# An antibody Fv against a CUB domain of bone morphogenetic protein 1

The target is a CUB domain of mouse bone morphogenetic protein 1.

Target sequence: CGGFLTKLNGSITSPGWPKEYPPNKNCIWQLVAPTQYRISLQFDFFETEGNDVCKYDFVEVRSGLTADSKLHGKFCGSEKPEVITSQYNNMRVEFKSDNTVSKKGFKAHFFS

Starting Fv, numbered sequentially along each chain: VH: QITLKESGPTLVKPTQTLTLTCTVSGFSLTNKYMHWIRQPPGKALEWLGVIRSVDNSYYNAAFMSRLTITKDNSKNQVVLTMNNMDPVDTATYYCARTAHDYNGFGYWGQGTLVTVSS VL: DIQMTQSPSSLSASVGDRVTITCKASQDIFNVLAWYQQKPGKAPKLLIYDATSRATGVPDRFSGSGYGTDFTFTISSLQPEDIATYFCQQMRGLEKTFGQGTKLEIK

A model of the two together, with the target as the first chain:
Amino acid sequence: CGGFLTKLNGSITSPGWPKEYPPNKNCIWQLVAPTQYRISLQFDFFETEGNDVCKYDFVEVRSGLTADSKLHGKFCGSEKPEVITSQYNNMRVEFKSDNTVSKKGFKAHFFS
Amino acid sequence: QITLKESGPTLVKPTQTLTLTCTVSGFSLTNKYMHWIRQPPGKALEWLGVIRSVDNSYYNAAFMSRLTITKDNSKNQVVLTMNNMDPVDTATYYCARTAHDYNGFGYWGQGTLVTVSS
Amino acid sequence: DIQMTQSPSSLSASVGDRVTITCKASQDIFNVLAWYQQKPGKAPKLLIYDATSRATGVPDRFSGSGYGTDFTFTISSLQPEDIATYFCQQMRGLEKTFGQGTKLEIK
Repeated sequence: CGGFLTKLNGSITSPGWPKEYPPNKNCIWQLVAPTQYRISLQFDFFETEGNDVCKYDFVEVRSGLTADSKLHGKFCGSEKPEVITSQYNNMRVEFKSDNTVSKKGFKAHFFS
Repeated sequence: QITLKESGPTLVKPTQTLTLTCTVSGFSLTNKYMHWIRQPPGKALEWLGVIRSVDNSYYNAAFMSRLTITKDNSKNQVVLTMNNMDPVDTATYYCARTAHDYNGFGYWGQGTLVTVSS
Repeated sequence: DIQMTQSPSSLSASVGDRVTITCKASQDIFNVLAWYQQKPGKAPKLLIYDATSRATGVPDRFSGSGYGTDFTFTISSLQPEDIATYFCQQMRGLEKTFGQGTKLEIK
């Protein structure tokens, strides 16, 4: 799971989609578009184990390619996030699952 | 039941600072994007900005020099502050959020008309 | 930023007519477009999201189509209570921009 993606648009999913995601996964997608573009991420489905701080399972989105890039948001639970648009021509998406309760996960499309 | 309600002054003098409060109920503000939008009388809607957290906000470039949006999750309040008001800023001000699972504003406050005049 | 251009600016039609309103984005917004109804003195009401999906409780006569930059909103059979201003809005960009609106009147 994860990868370095340079297509103008495509899709990403939690591992095992459309089945429940496996425990103990850490998937990282690095999305890159030409410099004049911005990348948007739109969720078609979203369900992870959730709490107010997303301690266990989450999807984390950053404007940039590295773990130090500006955090756009960290998402968990059953409510789909709004469409997320990067402030740059790249975006980092991280999915993490812990060793407990798994849910169906997510399916998302990205556009440039 | 999700509700949003704008409150604050309805009359402001030019150059003064406007402060509007959006009080929400029926959901937790924690981790929610909250938007401010305004509509001058008889004109189009203008999106002002959005906040999810202090580190996760974005403002309309035309207003960003005088606009601040803050959020107090424990009080269920989102606050719009706009400095240096001018008569052209006369408008109905709305707070809004997306409907659950939709990319569209399904929940709006009733709006509050703010008139800027001497 | 992404500009939304809506046409016509006003429209007059009879009860039962098919009404069509168009919206054009200055940049590709994929399907991330919403349509709203606003009656005088009221907040906007979401009718269509993601270009084609009806919001909960919205009658079947309201529909949307389009993808990319060109979008269409249709009322299949105009009813008297549909007198309102209708506008589109994109949510792809960092700034969420609205069309200027279409005032719909009944003849």

All structures and outcomes described here are computed predictions, and none has been checked by experiment.

## Heavy-chain CDR-H2 beside target H72

The first design makes the substitution heavy-chain N56→R. The original asparagine rests against target H72 and hydrogen-bonds to its backbone. The design ranks far lower than the starting Fv, which remains the working design. The model cannot place it reliably on the target. Arginine may simply be too long for a position so near the target's main chain.

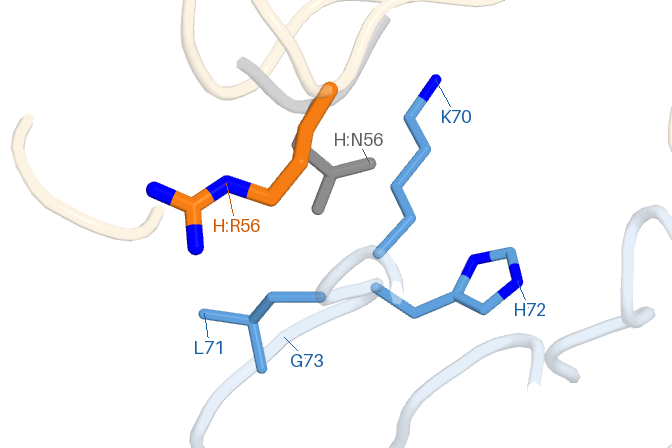
Heavy-chain N56→R beside target L71, H72 and G73, with the old side chain in gray, the new one in orange and target residues in blue. In every panel, a dashed line is a polar contact in that particular model; a bond that most other predictions lack is treated as absent in the text.

## The light chain around target F111 and V83

Light-chain F30→M replaces a CDR-L1 ring that lies against target F111. This design is predicted to bind much more weakly, and its binding geometry is uncertain. Methionine is also hydrophobic, so the loss suggests that the flat, rigid shape of phenylalanine matters for pairing with the target's ring.

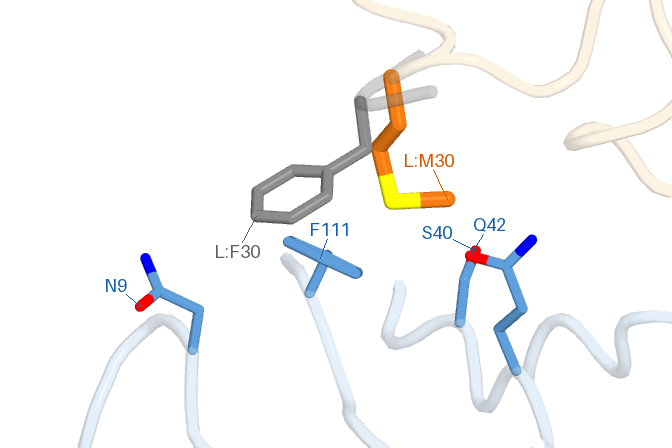
Light-chain F30→M with target S40, Q42 and F111.

In CDR-L3, light-chain R92→S alters a residue that hydrogen-bonds to target S40 and the backbone of target R38, leans on target F111, and bonds through its own backbone to target T85. The substitution is predicted to destabilize the complex severely. No dependable arrangement emerges, but serine is probably too short to span the partners that arginine reaches.

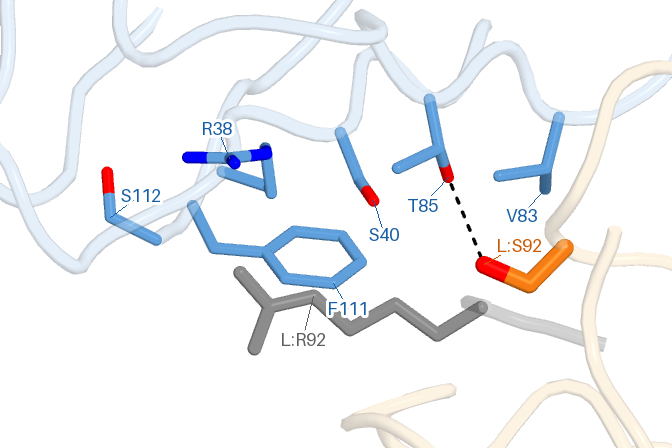
Light-chain R92→S among target R38, S40, T85 and F111.

Light-chain V32→L lengthens a CDR-L1 side chain that touches target V83. It ranks far below the working design, with no trustworthy placement on the target. Leucine adds a carbon and moves the branch point outward, which could be enough to crowd a closely fitted nonpolar contact.

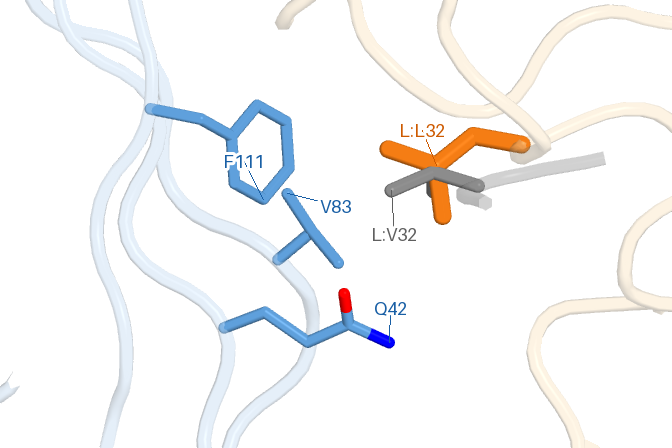
Light-chain V32→L near target Q42, V83 and F111.

Light-chain F30→R exchanges the ring facing target F111 for a long cation. Predicted binding is much weaker, and the new contacts cannot be assigned with confidence. Arginine can stack on aromatic rings, yet like methionine it seems a poor substitute for phenylalanine's shape here.

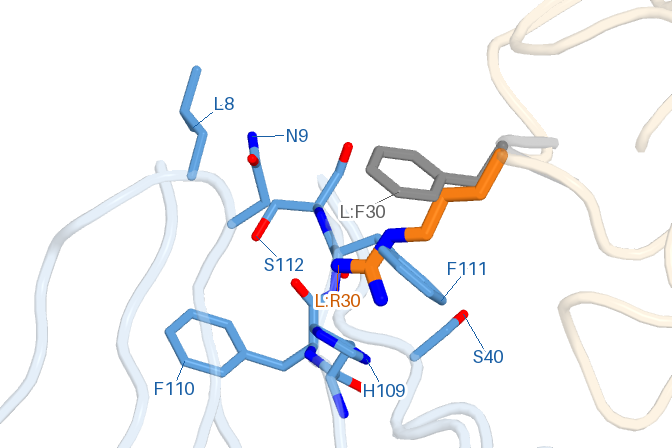
Light-chain F30→R, superimposed on the working design's pose, near target N9, S40 and F111.

## Heavy-chain loops along target K70–F75 and V83

Heavy-chain N56→S shortens the residue that contacts target H72 and bonds to its backbone. The design is predicted to bind more tightly and becomes the working design. Serine keeps both interactions, while nearby heavy-chain Y58 gains packing against target K70 and hydrogen bonds to target H72 and the backbone of target L71. The smaller side chain plausibly lets the loop settle closer, so the benefit may come through a neighbor.

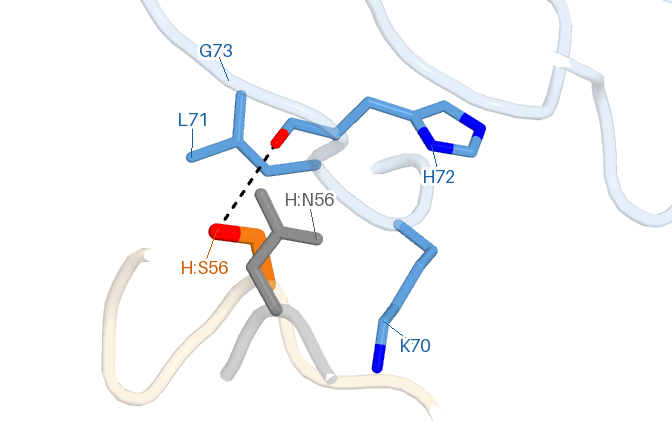
Heavy-chain N56→S alongside target K70, L71 and H72.

The next design combines heavy-chain R52→Y/S53→E with light-chain L94→G. Heavy-chain R52 bonds to the backbone of target K74 and lies against target F75, heavy-chain S53 grazes target L71, and light-chain L94 rests on target Q87. Together the substitutions rank far lower and are not kept. The complex is too uncertain to show which is responsible. An acid beside a leucine and the loss of side-chain packing with glycine are both possible costs.

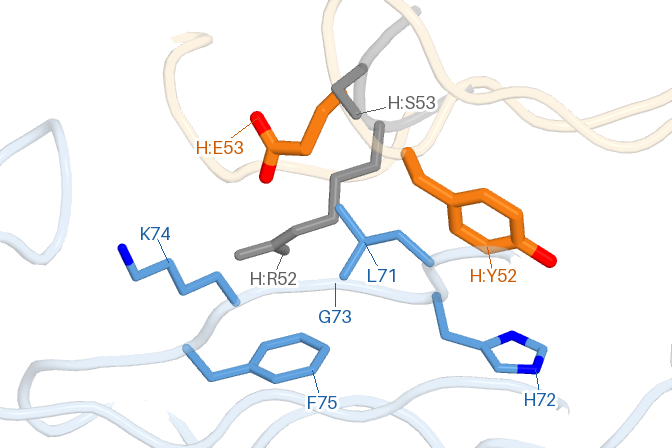
Heavy-chain R52→Y/S53→E, overlaid on the working design's pose, with target L71, K74 and F75.

In CDR-H3, heavy-chain N103→S changes an amide that hydrogen-bonds to the backbone of target V83. A large destabilization is predicted, and the model finds no convincing way to dock the design. Serine may fall short of that backbone: the same exchange that suits heavy-chain position 56 need not suit a site that requires more reach.

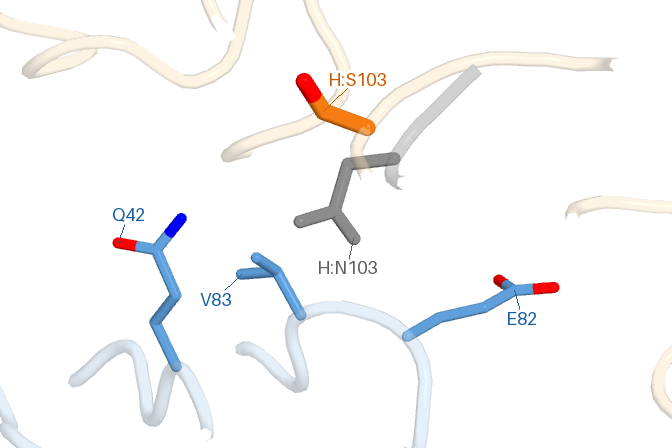
Heavy-chain N103→S, laid over the working design's pose, near target Q42, E82 and V83.

Heavy-chain S56→D/Y58→I comes together with light-chain L94→T. Beforehand, the serine engages target H72, the tyrosine contacts target K70, L71, H72 and Q87, and the leucine also meets target Q87. This design is predicted to bind far more weakly. Neither new heavy-chain residue holds a lasting contact, the light-chain threonine only brushes target T85, and heavy-chain S57 loses a backbone hydrogen bond to target K70. This edge of the interface appears to loosen, although no single substitution can be blamed.

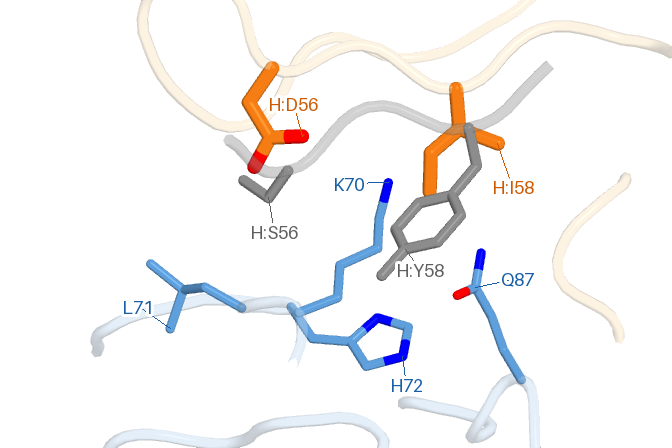
Heavy-chain S56→D/Y58→I with target K70, L71, H72 and Q87.

Heavy-chain S53→N enlarges a residue that makes only glancing contact with target L71. The design ranks lower, so serine stays. The asparagine finds no stable partner. Heavy-chain S56 and Y58 lose their bonds to the backbones of target H72 and L71, respectively, although light-chain V32 gains contact with target F111. A small residue here may help the loop hold the shape that its neighbors need.

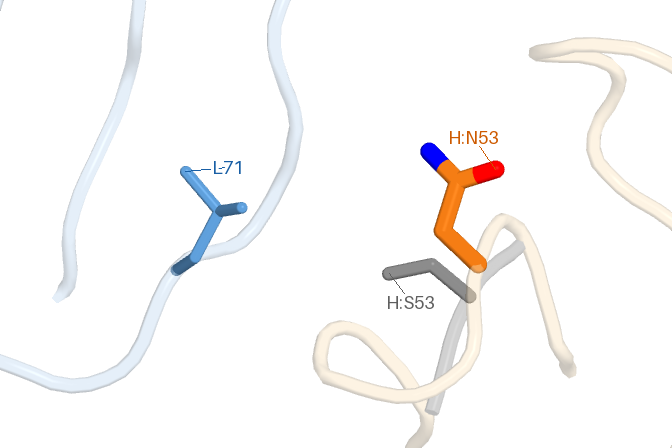
Heavy-chain S53→N next to target L71.

## CDR-L3 at target S40 and CDR-H3 at target E79

Light-chain R92→F puts a ring in place of the arginine that links target R38, S40, T85 and F111. The complex is predicted to be much less stable, and its geometry is unresolved. Phenylalanine could in principle pack against the target's ring, but its side chain cannot donate hydrogen bonds. Taken with the serine result, this suggests that the position needs both length and a polar tip.

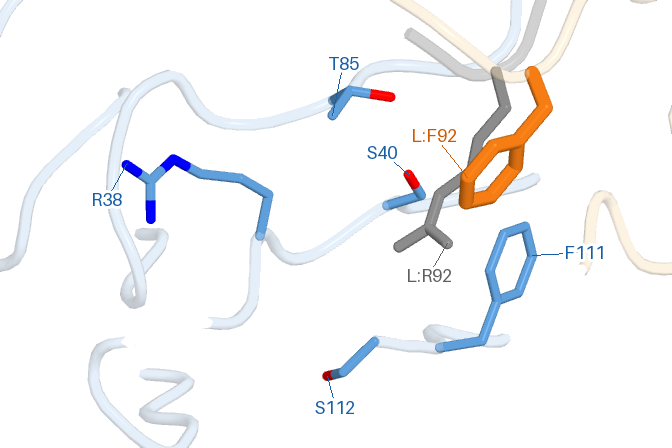
Light-chain R92→F among target R38, S40, T85 and F111.

Heavy-chain H100→K replaces a histidine lying against target E79. Tighter binding is predicted, and lysine joins the working design. It packs against the same glutamate without a new salt bridge, so the contacts alone do not explain the gain. One possibility is general electrostatic attraction, since lysine is positively charged at neutral pH and histidine is mostly uncharged.

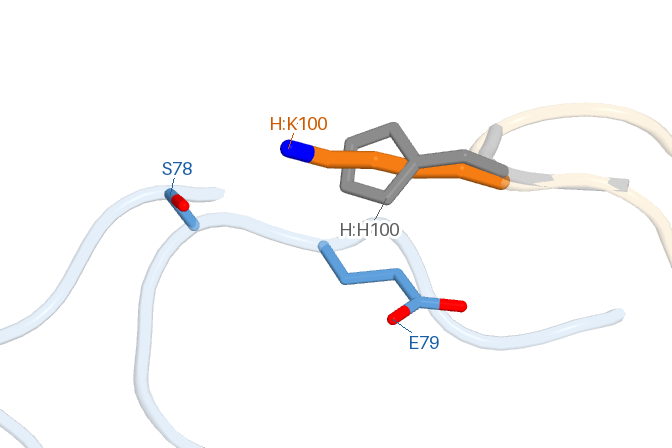
Heavy-chain H100→K beside target S78 and E79.

## The heavy chain at target D52, F75 and K80

Heavy-chain N31→L/R52→Y/D101→N alters each of that chain's binding loops. The old residues hydrogen-bond to the backbones of target D52, K74 and K80, respectively. The arginine also touches target F75, and the aspartate rests on target K80. The combination is predicted to stabilize the complex and is carried forward whole.

Leucine trades the hydrogen bond for packing against target D52 and C54, while heavy-chain S28 gains a bond to target D52. Tyrosine preserves the arginine's contacts and adds target G73, and asparagine preserves those of the aspartate. Heavy-chain S57 and Y58 lose their bonds to target K70 and L71, respectively. Broader packing may contribute, as may removing a negative charge near the target's glutamates, but the effects cannot be separated. Tyrosine at heavy-chain position 52 also appears in the earlier combination that ranks far lower, which shows why a poor combination does not rule out each of its members.

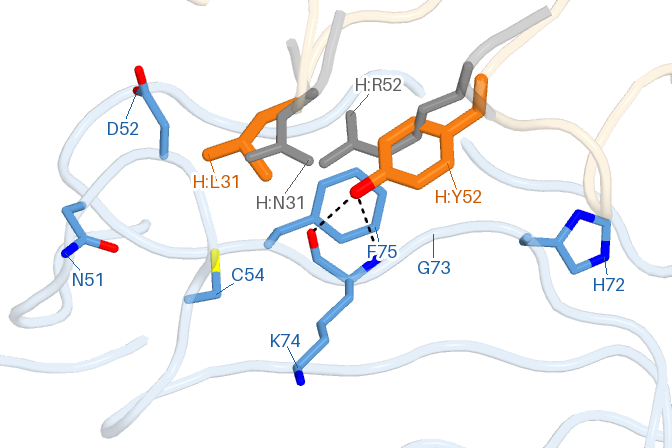
Heavy-chain N31→L/R52→Y with target D52, C54, G73, K74 and F75.

## CDR-L3 at target Q87 and CDR-H3 at target E79

Light-chain L94→E introduces an acid where leucine rests on target Q87. The design ranks far lower, and leucine is retained. Glutamate still touches the same glutamine, but heavy-chain Y52 and S56 lose their packing against target F75 and H72, respectively. A charge may be poorly accommodated here, disturbing how the neighboring heavy-chain loop sits.

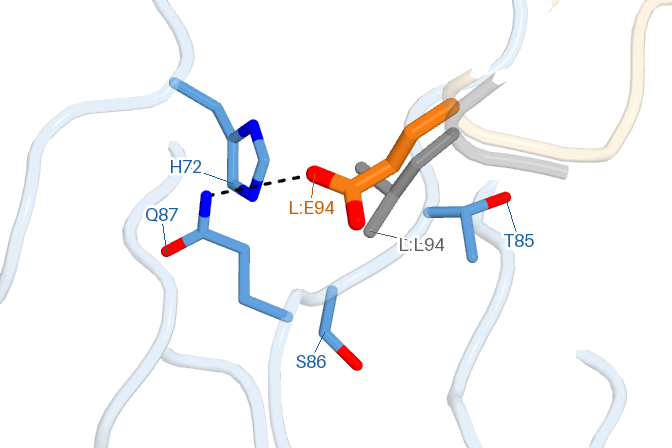
Light-chain L94→E near target H72, T85 and Q87.

Heavy-chain K100→R swaps the cation lying against target E79 for another. Predicted binding is essentially unchanged, and the working design keeps lysine. Arginine maintains the packing and adds a salt bridge to target E79 and a hydrogen bond to target S78, while light-chain N31 loses its bond to target Q42. These changes may cancel, or positive charge may matter more here than the particular bonds formed.

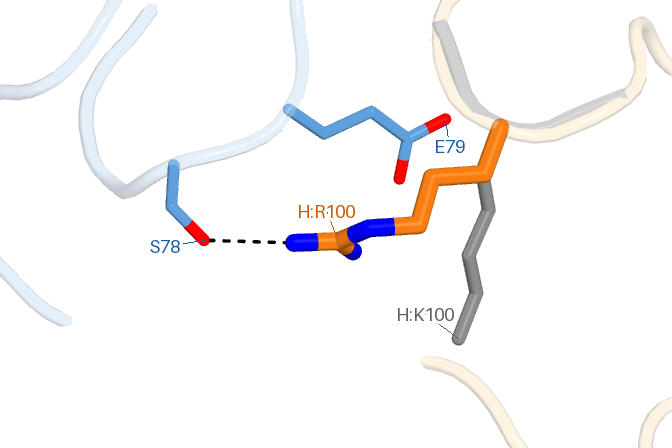
Heavy-chain K100→R beside target S78 and E79.

## The whole interface

The best design carries heavy-chain N31→L/R52→Y/N56→S/H100→K/D101→N with the original light chain. It ranks far higher than the starting Fv, and its interface is modelled with confidence.

Final Fv: VH: QITLKESGPTLVKPTQTLTLTCTVSGFSLTLKYMHWIRQPPGKALEWLGVIYSVDSSYYNAAFMSRLTITKDNSKNQVVLTMNNMDPVDTATYYCARTAKNYNGFGYWGQGTLVTVSS VL: DIQMTQSPSSLSASVGDRVTITCKASQDIFNVLAWYQQKPGKAPKLLIYDATSRATGVPDRFSGSGYGTDFTFTISSLQPEDIATYFCQQMRGLEKTFGQGTKLEIK

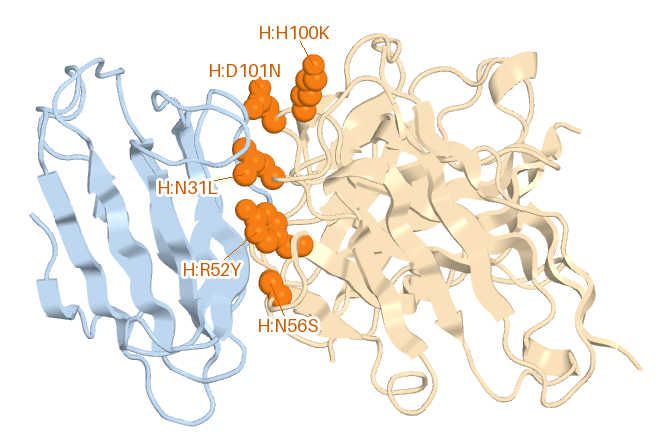
The final complex, with the target in pale blue, the binder in pale orange and side chains that differ from the start as orange spheres.

On the light chain, the predictions favor a closely specified set of side chains: aromatic F30 against target F111, compact V32 against target V83, and long, hydrogen-bonding R92 reaching target R38 and S40. They also favor nonpolar light-chain L94 over an acid beside target Q87.

On the heavy chain, they favor positive charge around target E79, supplied by the salt bridges of K32 and R97 and by lysine or arginine at position 100. Target E82 is met by heavy-chain Y33, H35 and T98, which are never varied. The target's backbone calls for hydrogen-bonding partners of suitable length: small heavy-chain S56 at target L71 and H72, and heavy-chain N101 and N103 at target K80 and V83. Heavy-chain L31 and Y52 supply packing at target C54 and F75, although their benefit is established only jointly with heavy-chain N101.

The predictions disfavor enlarging heavy-chain positions 53 and 56 or light-chain position 32, shortening heavy-chain N103, and giving up the ring of light-chain F30 or the reach and polarity of light-chain R92.